Researcher: The target is an iron-binding protein from Alcaligenaceae: MRYNAQVESYFKQPEHAGVIAIATAKAGSALAGSVQEGAAIKLSLGVDESGVIQQARFQAYGCGATIAAAEYACRWAEGKPVEQLASLTSAELMQALDLPAVKLHSAILAVEVLRDAGSKIVPSQGE

The starting nanobody is: QVQLQESGGGLVQAGGSLRLSCAASGNISSLYSMGWYRQAPGKEREFVAAISSRGGTYYADSVKGRFTISRDNAKNTVYLQMNSLKPEDTAVYYCASLGGRYWGQGTQVTVSS

Computed backbone of the complex, before any changes:
Amino acid sequence: MRYNAQVESYFKQPEHAGVIAIATAKAGSALAGSVQEGAAIKLSLGVDESGVIQQARFQAYGCGATIAAAEYACRWAEGKPVEQLASLTSAELMQALDLPAVKLHSAILAVEVLRDAGSKIVPSQGE
Amino acid sequence: QVQLQESGGGLVQAGGSLRLSCAASGNISSLYSMGWYRQAPGKEREFVAAISSRGGTYYADSVKGRFTISRDNAKNTVYLQMNSLKPEDTAVYYCASLGGRYWGQGTQVTVSS
């Protein structure tokens, strides 16, 4: 029994995998990790004019824990103001998904790429 | 090929301090998330501290407030400052990349009461 049912659902049917599908007033994206490290997440955020995240999407390379962590981060982020993104911690993500300690790298990548994508959000008028 | 080499272990009295170093070949410490793990006799290896490639730091609850991980990218070296040491901190300490691909040979830390 390697992963719980929530993690299996997330990596088998990751509803937030892909690219931003709707036009938004602001957007940002970031990449964390690498193929050399064995795990990578690219995460994109689309936000409205008031700075609330309308859509979060990711593309990931790695094990099921990496995919599930990215899916969780996207689900968590949608509906939140960009300023709240720093409040998701790797410890909270590990606990929420009941991930074993050896998968800490996946949680760190997800939290860091989410925050980095938020820091790179620019208005559609070319910032 | 990446190699990791720990140093700085030894015997210290409870309440004392030690600083571990992990020298890495190439630029691996700047390109990889790095961490420290430890294993006491008869126990499973456990996470101690991590520093991400982006500079974020992460700690096991048992060491928070006492241990500090840091990195010097110019020297390609990761450090673990261990303060307020307890006998329960006695273990072999391993430096590793967090993905588990690269591991050092370990350095012994012994904390006497």

Modeller: Every structure and outcome here is a prediction from modelled complexes, not a measurement.

Researcher: Numbering sequentially along each chain, the first candidate carries S30->G and Y32->F in the binder's CDR1. How does it fare?

Modeller: It is predicted to bind more tightly and becomes the incumbent, the design that further substitutions build on. F32 rests against target Q36 and E37 as tyrosine does, while position 30 has no lasting contact either way. Binder N27 and S29 gain backbone hydrogen bonds to target Q36, and binder R101 gains one to the backbone of target V35, though binder Y58 leaves target S90. The loop may sit better, but this pair alone cannot show which substitution is responsible.

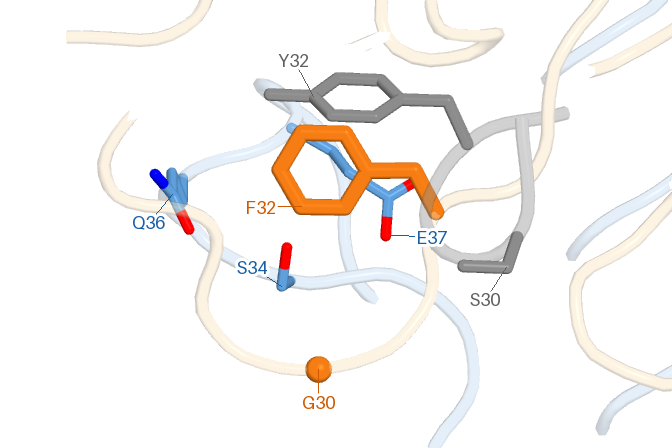
Binder Y32->F and S30->G near target S34, Q36 and E37, with old side chains gray, new ones orange and target residues blue. Dashes in these pictures mark polar contacts in a single prediction; the text goes by what most predictions agree on, which may be fewer bonds.

Researcher: What about R54->H in CDR2 with G99->T in CDR3?

Modeller: The calculation favors the pair, and both are carried forward. Where R54 leans on target D116, histidine hydrogen bonds to it. G99 only grazes the target, whereas threonine hydrogen bonds to the backbone of target E37 and fits against E37 and H105, plausibly filling spare room. Binder R101 loses a hydrogen bond to target Y61. Either substitution could supply the gain.

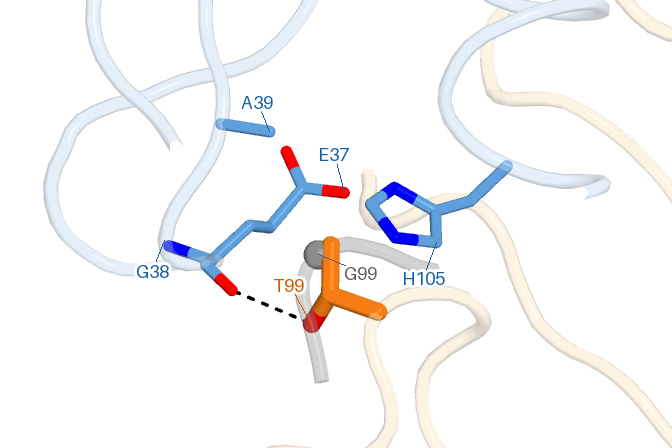
Binder G99->T beside target E37, G38, A39 and H105.

Researcher: And I28->H with F32->H, both in CDR1?

Modeller: That candidate is predicted to bind far more weakly, so the incumbent stays. Position 28 skims target Q36 with either residue. H32 keeps contact with target E37 and adds a backbone hydrogen bond there, but trades Q36 for G33. The loop's contacts rearrange: binder G30 and L31 engage the target while S29 loses its hydrogen bond. A smaller, more polar ring may suit this spot poorly, although the substitutions are not separated.

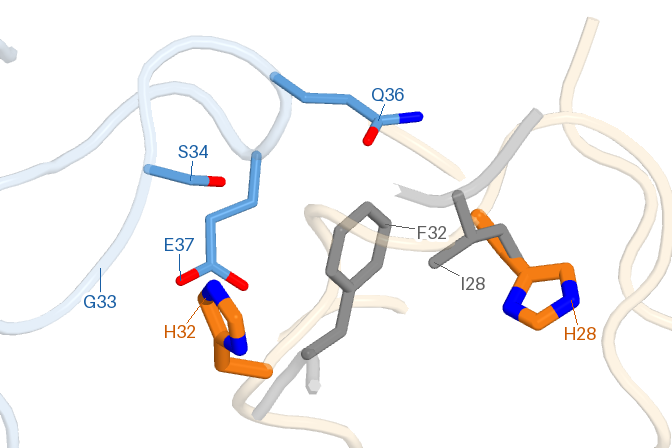
Binder F32->H and I28->H with target G33, S34, Q36 and E37.

Researcher: What happens with N27->Q in CDR1 and H54->N in CDR2?

Modeller: Together they are predicted to be neutral, and neither is kept. Q27 preserves the hydrogen bond to target Q36, which uses the binder's backbone. N54 gives up histidine's hydrogen bond to target D116 and only brushes E112 and D116. That bond may therefore be worth little, unless Q27 offsets its loss.

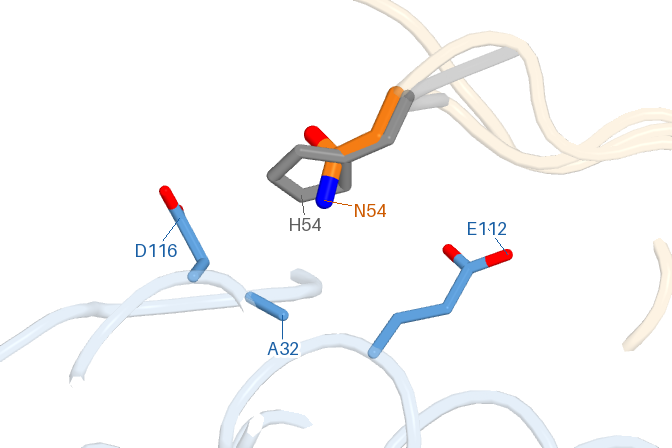
Binder H54->N near target A32, E112 and D116.

Researcher: How does S29->K in CDR1 do?

Modeller: It is predicted to be tolerated, with no real gain, so S29 stays. Lysine makes the same backbone hydrogen bond to target Q36. A contact through the main chain can survive a very different side chain, which probably explains the indifference.

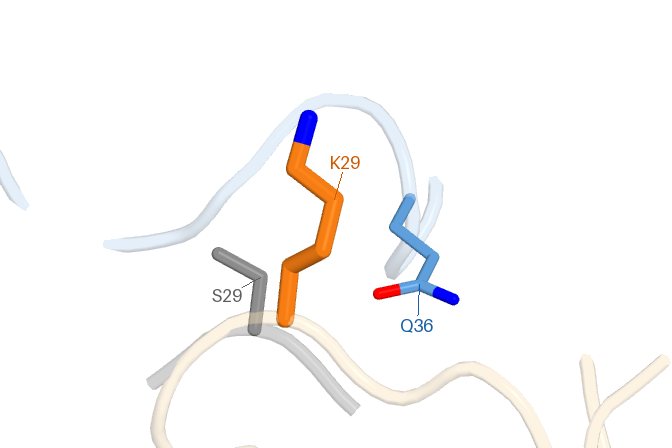
Binder S29->K next to target Q36.

Researcher: What of F32->Y together with Y102->T in CDR3?

Modeller: By the model, this candidate is much less likely to bind. In the incumbent, F32 lies against target Q36 and E37, and binder Y102 hydrogen bonds to the backbone of Q36. Threonine may be too short to do the same, but the candidate cannot be placed reliably on the target, so its contacts are unknown.

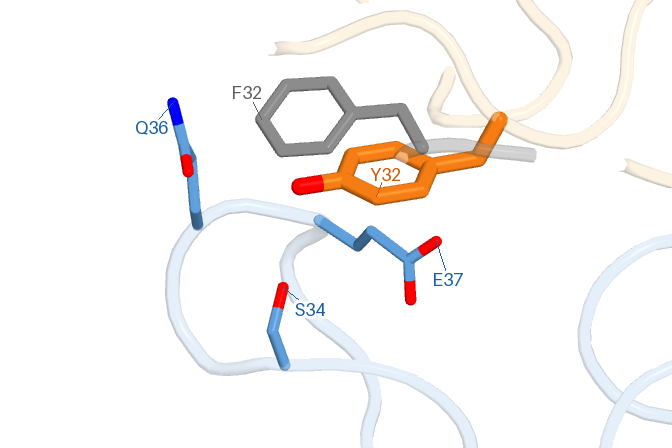
Binder F32->Y with target S34, Q36 and E37.

Researcher: And F32->Y alone?

Modeller: It is predicted to be severely damaging, again without a dependable binding arrangement. The only addition is a hydroxyl, which may crowd the fit against target Q36 and E37 or lack a partner there. This supports a role for phenylalanine in the first gain. However, the starting design does dock with tyrosine, so the penalty may depend on the substitutions adopted since.

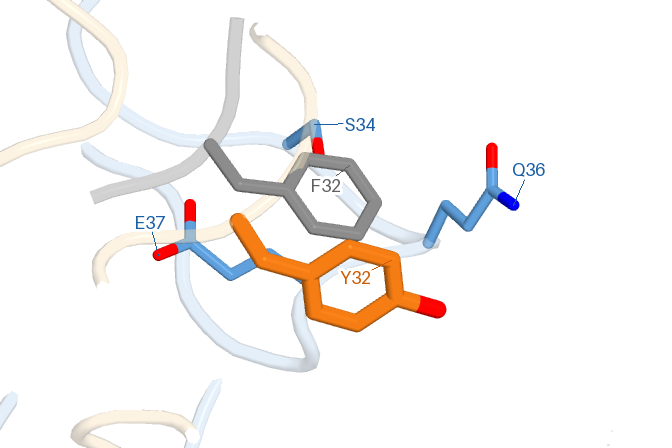
The single binder substitution F32->Y beside target S34, Q36 and E37.

Researcher: What does Y58->L do in CDR2?

Modeller: The calculation strongly disfavors it. Tyrosine both covers target I108 and hydrogen bonds to target E112, a helical turn away. Leucine retains I108 and reaches target L104, but has nothing to offer a carboxylate. Extra hydrophobic contact apparently cannot replace the ring and its hydroxyl.

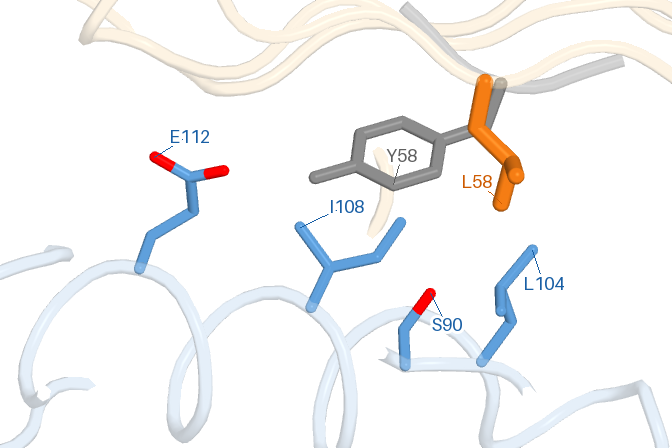
Binder Y58->L among target S90, L104, I108 and E112.

Researcher: Suppose S29->K is combined with F32->W.

Modeller: Weaker binding is predicted. Tryptophan still lies against target Q36 and E37 and even hydrogen bonds to Q36. Yet binder K29 now hardly meets Q36, and binder R101 loses its contact with E37. Since S29->K alone is neutral in the model, the likelier cause is the larger ring unsettling its neighbours.

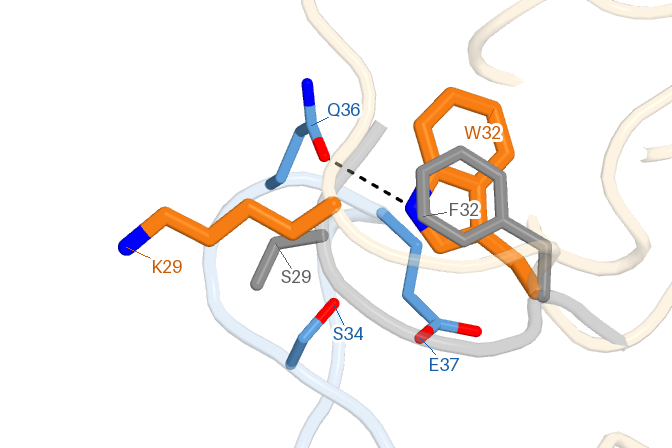
Binder F32->W and S29->K near target S34, Q36 and E37.

Researcher: How about S33->Y in CDR1 with Y58->H?

Modeller: The pair is predicted to be highly deleterious, and no trustworthy complex emerges. The incumbent's S33 makes a backbone hydrogen bond to target E37, a close approach that a bulky ring might obstruct. Histidine, being shorter than Y58, might fail to span target I108 and E112. Either or both could be at fault.

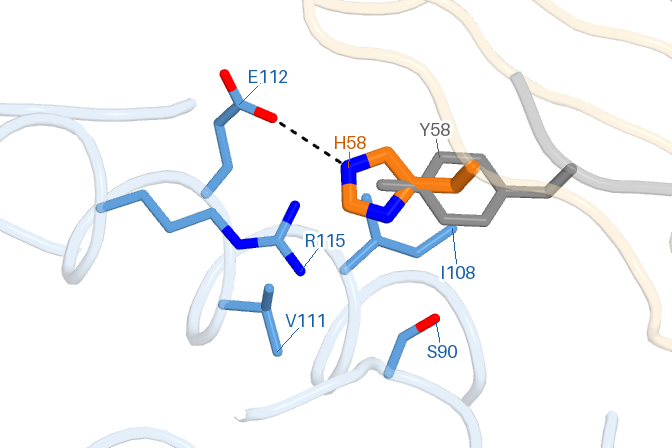
Binder Y58->H with target S90, I108, V111, E112 and R115.

Researcher: And S33->P by itself?

Modeller: That makes binding far less likely, by the model. Proline lacks the backbone amide hydrogen and restricts the shape of a loop, so it could break the hydrogen bond to target E37 or displace binder F32. This remains an inference, because the candidate's position on the target is uncertain.

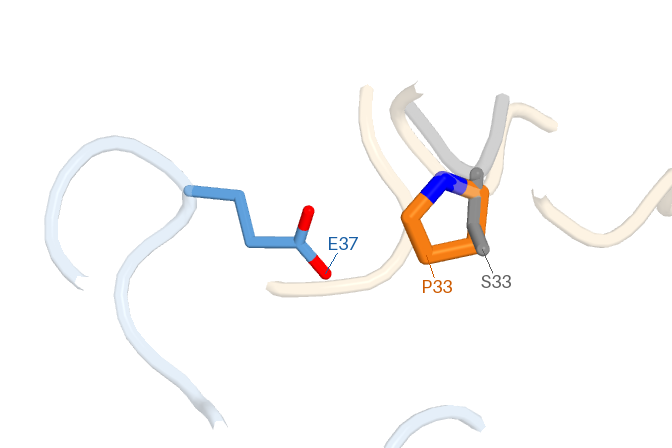
Binder S33->P beside target E37.

Researcher: What comes of Y58->N with L98->E in CDR3?

Modeller: Much weaker binding is predicted, with no settled placement. The incumbent's L98 rests on target H105, and glutamate puts a charge into that contact on a surface that already carries acidic residues. Asparagine probably lacks the reach of Y58 toward target I108 and E112. Their separate costs are unknown.

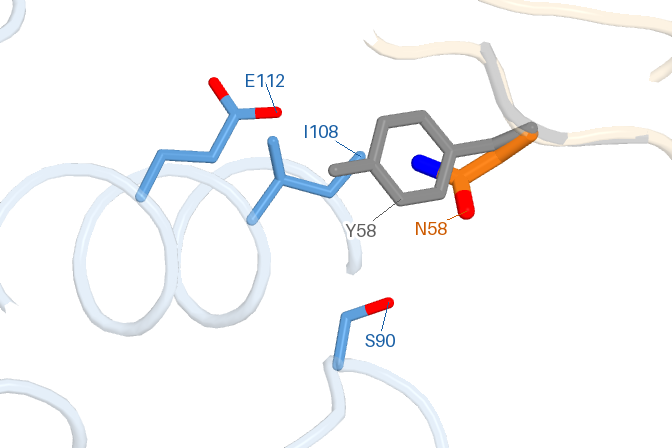
Binder Y58->N, laid onto the incumbent's pose, with target S90, I108 and E112.

Researcher: What about T99->S and R101->E, both in CDR3?

Modeller: They are strongly disfavored by the calculation. Serine loses threonine's hydrogen bond and only grazes target E37 and H105. R101 hydrogen bonds to the backbone of target V35 and Q36 and lies along E37, whereas glutamate holds no stable contact. Its side chain cannot donate those bonds and may be repelled by E37. Binder N27, S29 and Y102 also lose their hydrogen bonds to Q36, suggesting that CDR1 and CDR3 grip this patch together.

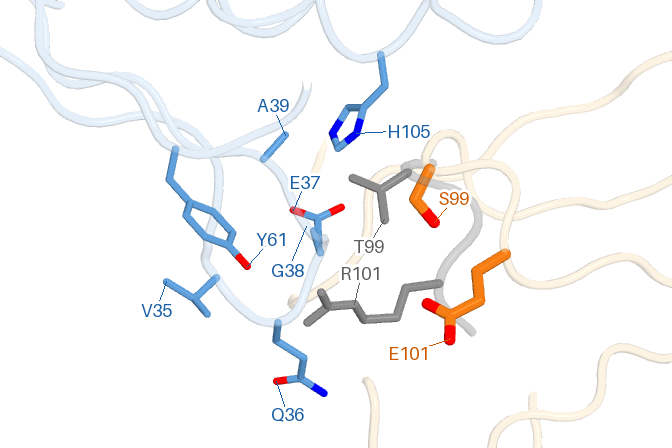
Binder T99->S and R101->E with target V35, Q36, E37, G38, A39, Y61 and H105.

Researcher: How does S52->T in CDR2 fare?

Modeller: It is predicted to bind more weakly. Threonine keeps serine's hydrogen bond to target E112 and adds packing against it, so the contacts do not explain the loss. The extra methyl group may impose some strain.

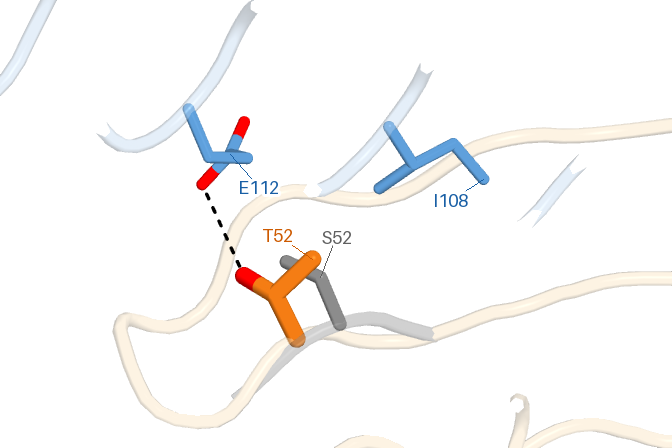
Binder S52->T near target I108 and E112.

Researcher: And F32->A with Y102->L?

Modeller: This pair is predicted to be very damaging, leaving no credible docked structure. Alanine removes the ring that meets target Q36 and E37, and leucine has no hydroxyl for the backbone of Q36. Both plausibly loosen the same patch, though neither is isolated.

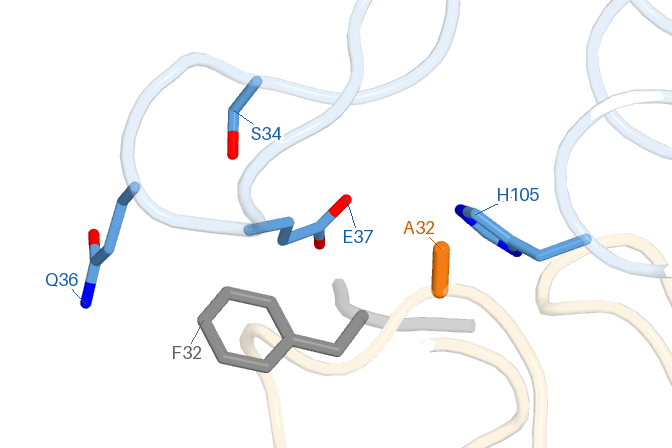
Binder F32->A with target S34, Q36, E37 and H105.

Researcher: What if F32->Y is paired with T99->S?

Modeller: The model finds it far less likely to bind and cannot place it with confidence. Serine lacks the methyl group that may help T99 fit against target E37 and H105. But F32->Y alone already carries a large predicted penalty, so this shows only that serine does not rescue it.

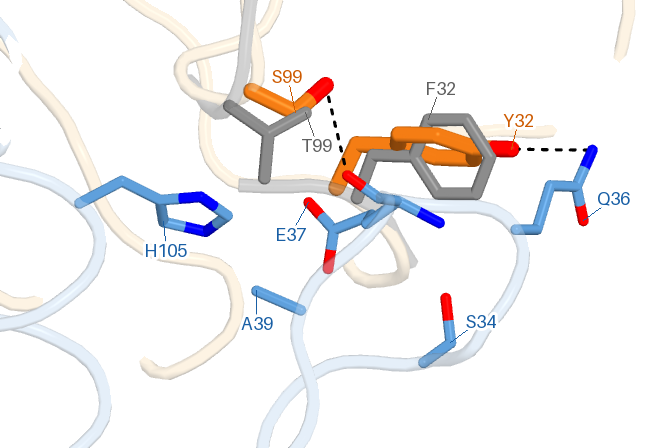
Binder T99->S and F32->Y near target S34, Q36, E37, A39 and H105.

Researcher: What does H54->Y do in CDR2?

Modeller: It is predicted to be advantageous and gives a new incumbent. Tyrosine hydrogen bonds to target D116 as histidine does, and also settles against target A32, E112 and D116, bridging a strand and a helix. Since the candidate with N54 loses the hydrogen bond at little apparent cost, the broader packing is the likelier source of the gain.

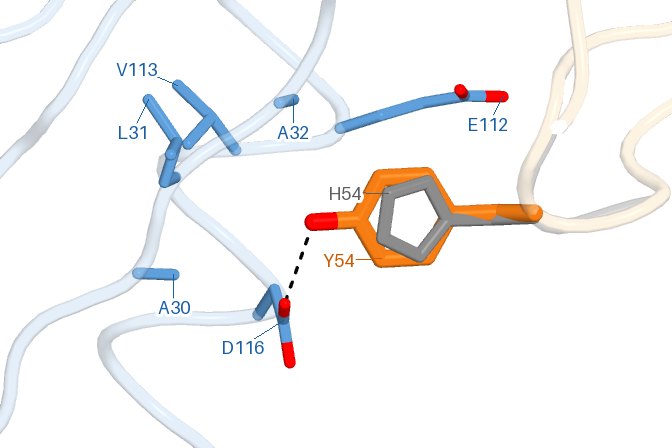
Binder H54->Y among target A30, L31, A32, E112, V113 and D116.

Researcher: Which design is best overall?

Modeller: The one carrying S30->G, Y32->F, R54->Y and G99->T. It is predicted to bind far more tightly than the start, with a confidently modelled interface.

Its sequence is: QVQLQESGGGLVQAGGSLRLSCAASGNISGLFSMGWYRQAPGKEREFVAAISSYGGTYYADSVKGRFTISRDNAKNTVYLQMNSLKPEDTAVYYCASLTGRYWGQGTQVTVSS

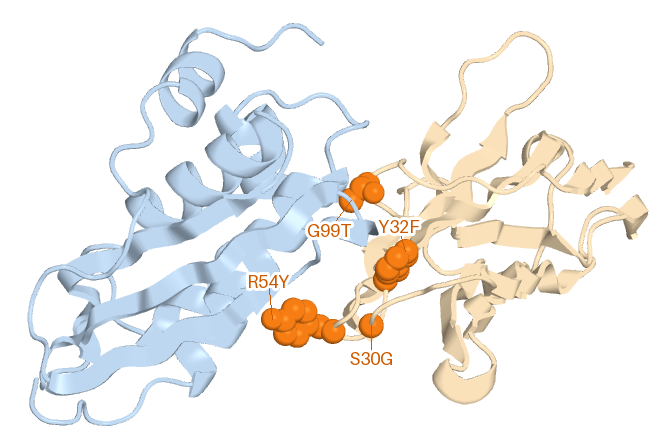
The whole final complex, with the target pale blue, the binder pale orange and side chains that differ from the start as orange spheres.

Researcher: So what does this target want from a binder?

Modeller: Around target V35, Q36 and E37, the predictions favor close packing and hydrogen bonds involving the backbone. Binder position 32 does best with phenylalanine, ahead of candidates with more polar, larger or smaller side chains. Binder N27, S29 and S33 bond through their own backbones, with room for other side chains at 27 and 29, while T99, R101 and Y102 offer hydrogen bonding groups to the target's backbone.

Along the target's helical surface from L104 to D116, the favored design sets hydrophobic F47 and L98 against target L104 and H105, a small serine at 52 against target E112, and tyrosines at 54 and 58 that both pack and hydrogen bond to the target's carboxylates.

The predictions argue against tyrosine at binder position 32, proline at 33, threonine at 52 and giving up Y58. Acidic residues at 98 or 101 also look unfavorable, though that evidence comes only from paired substitutions.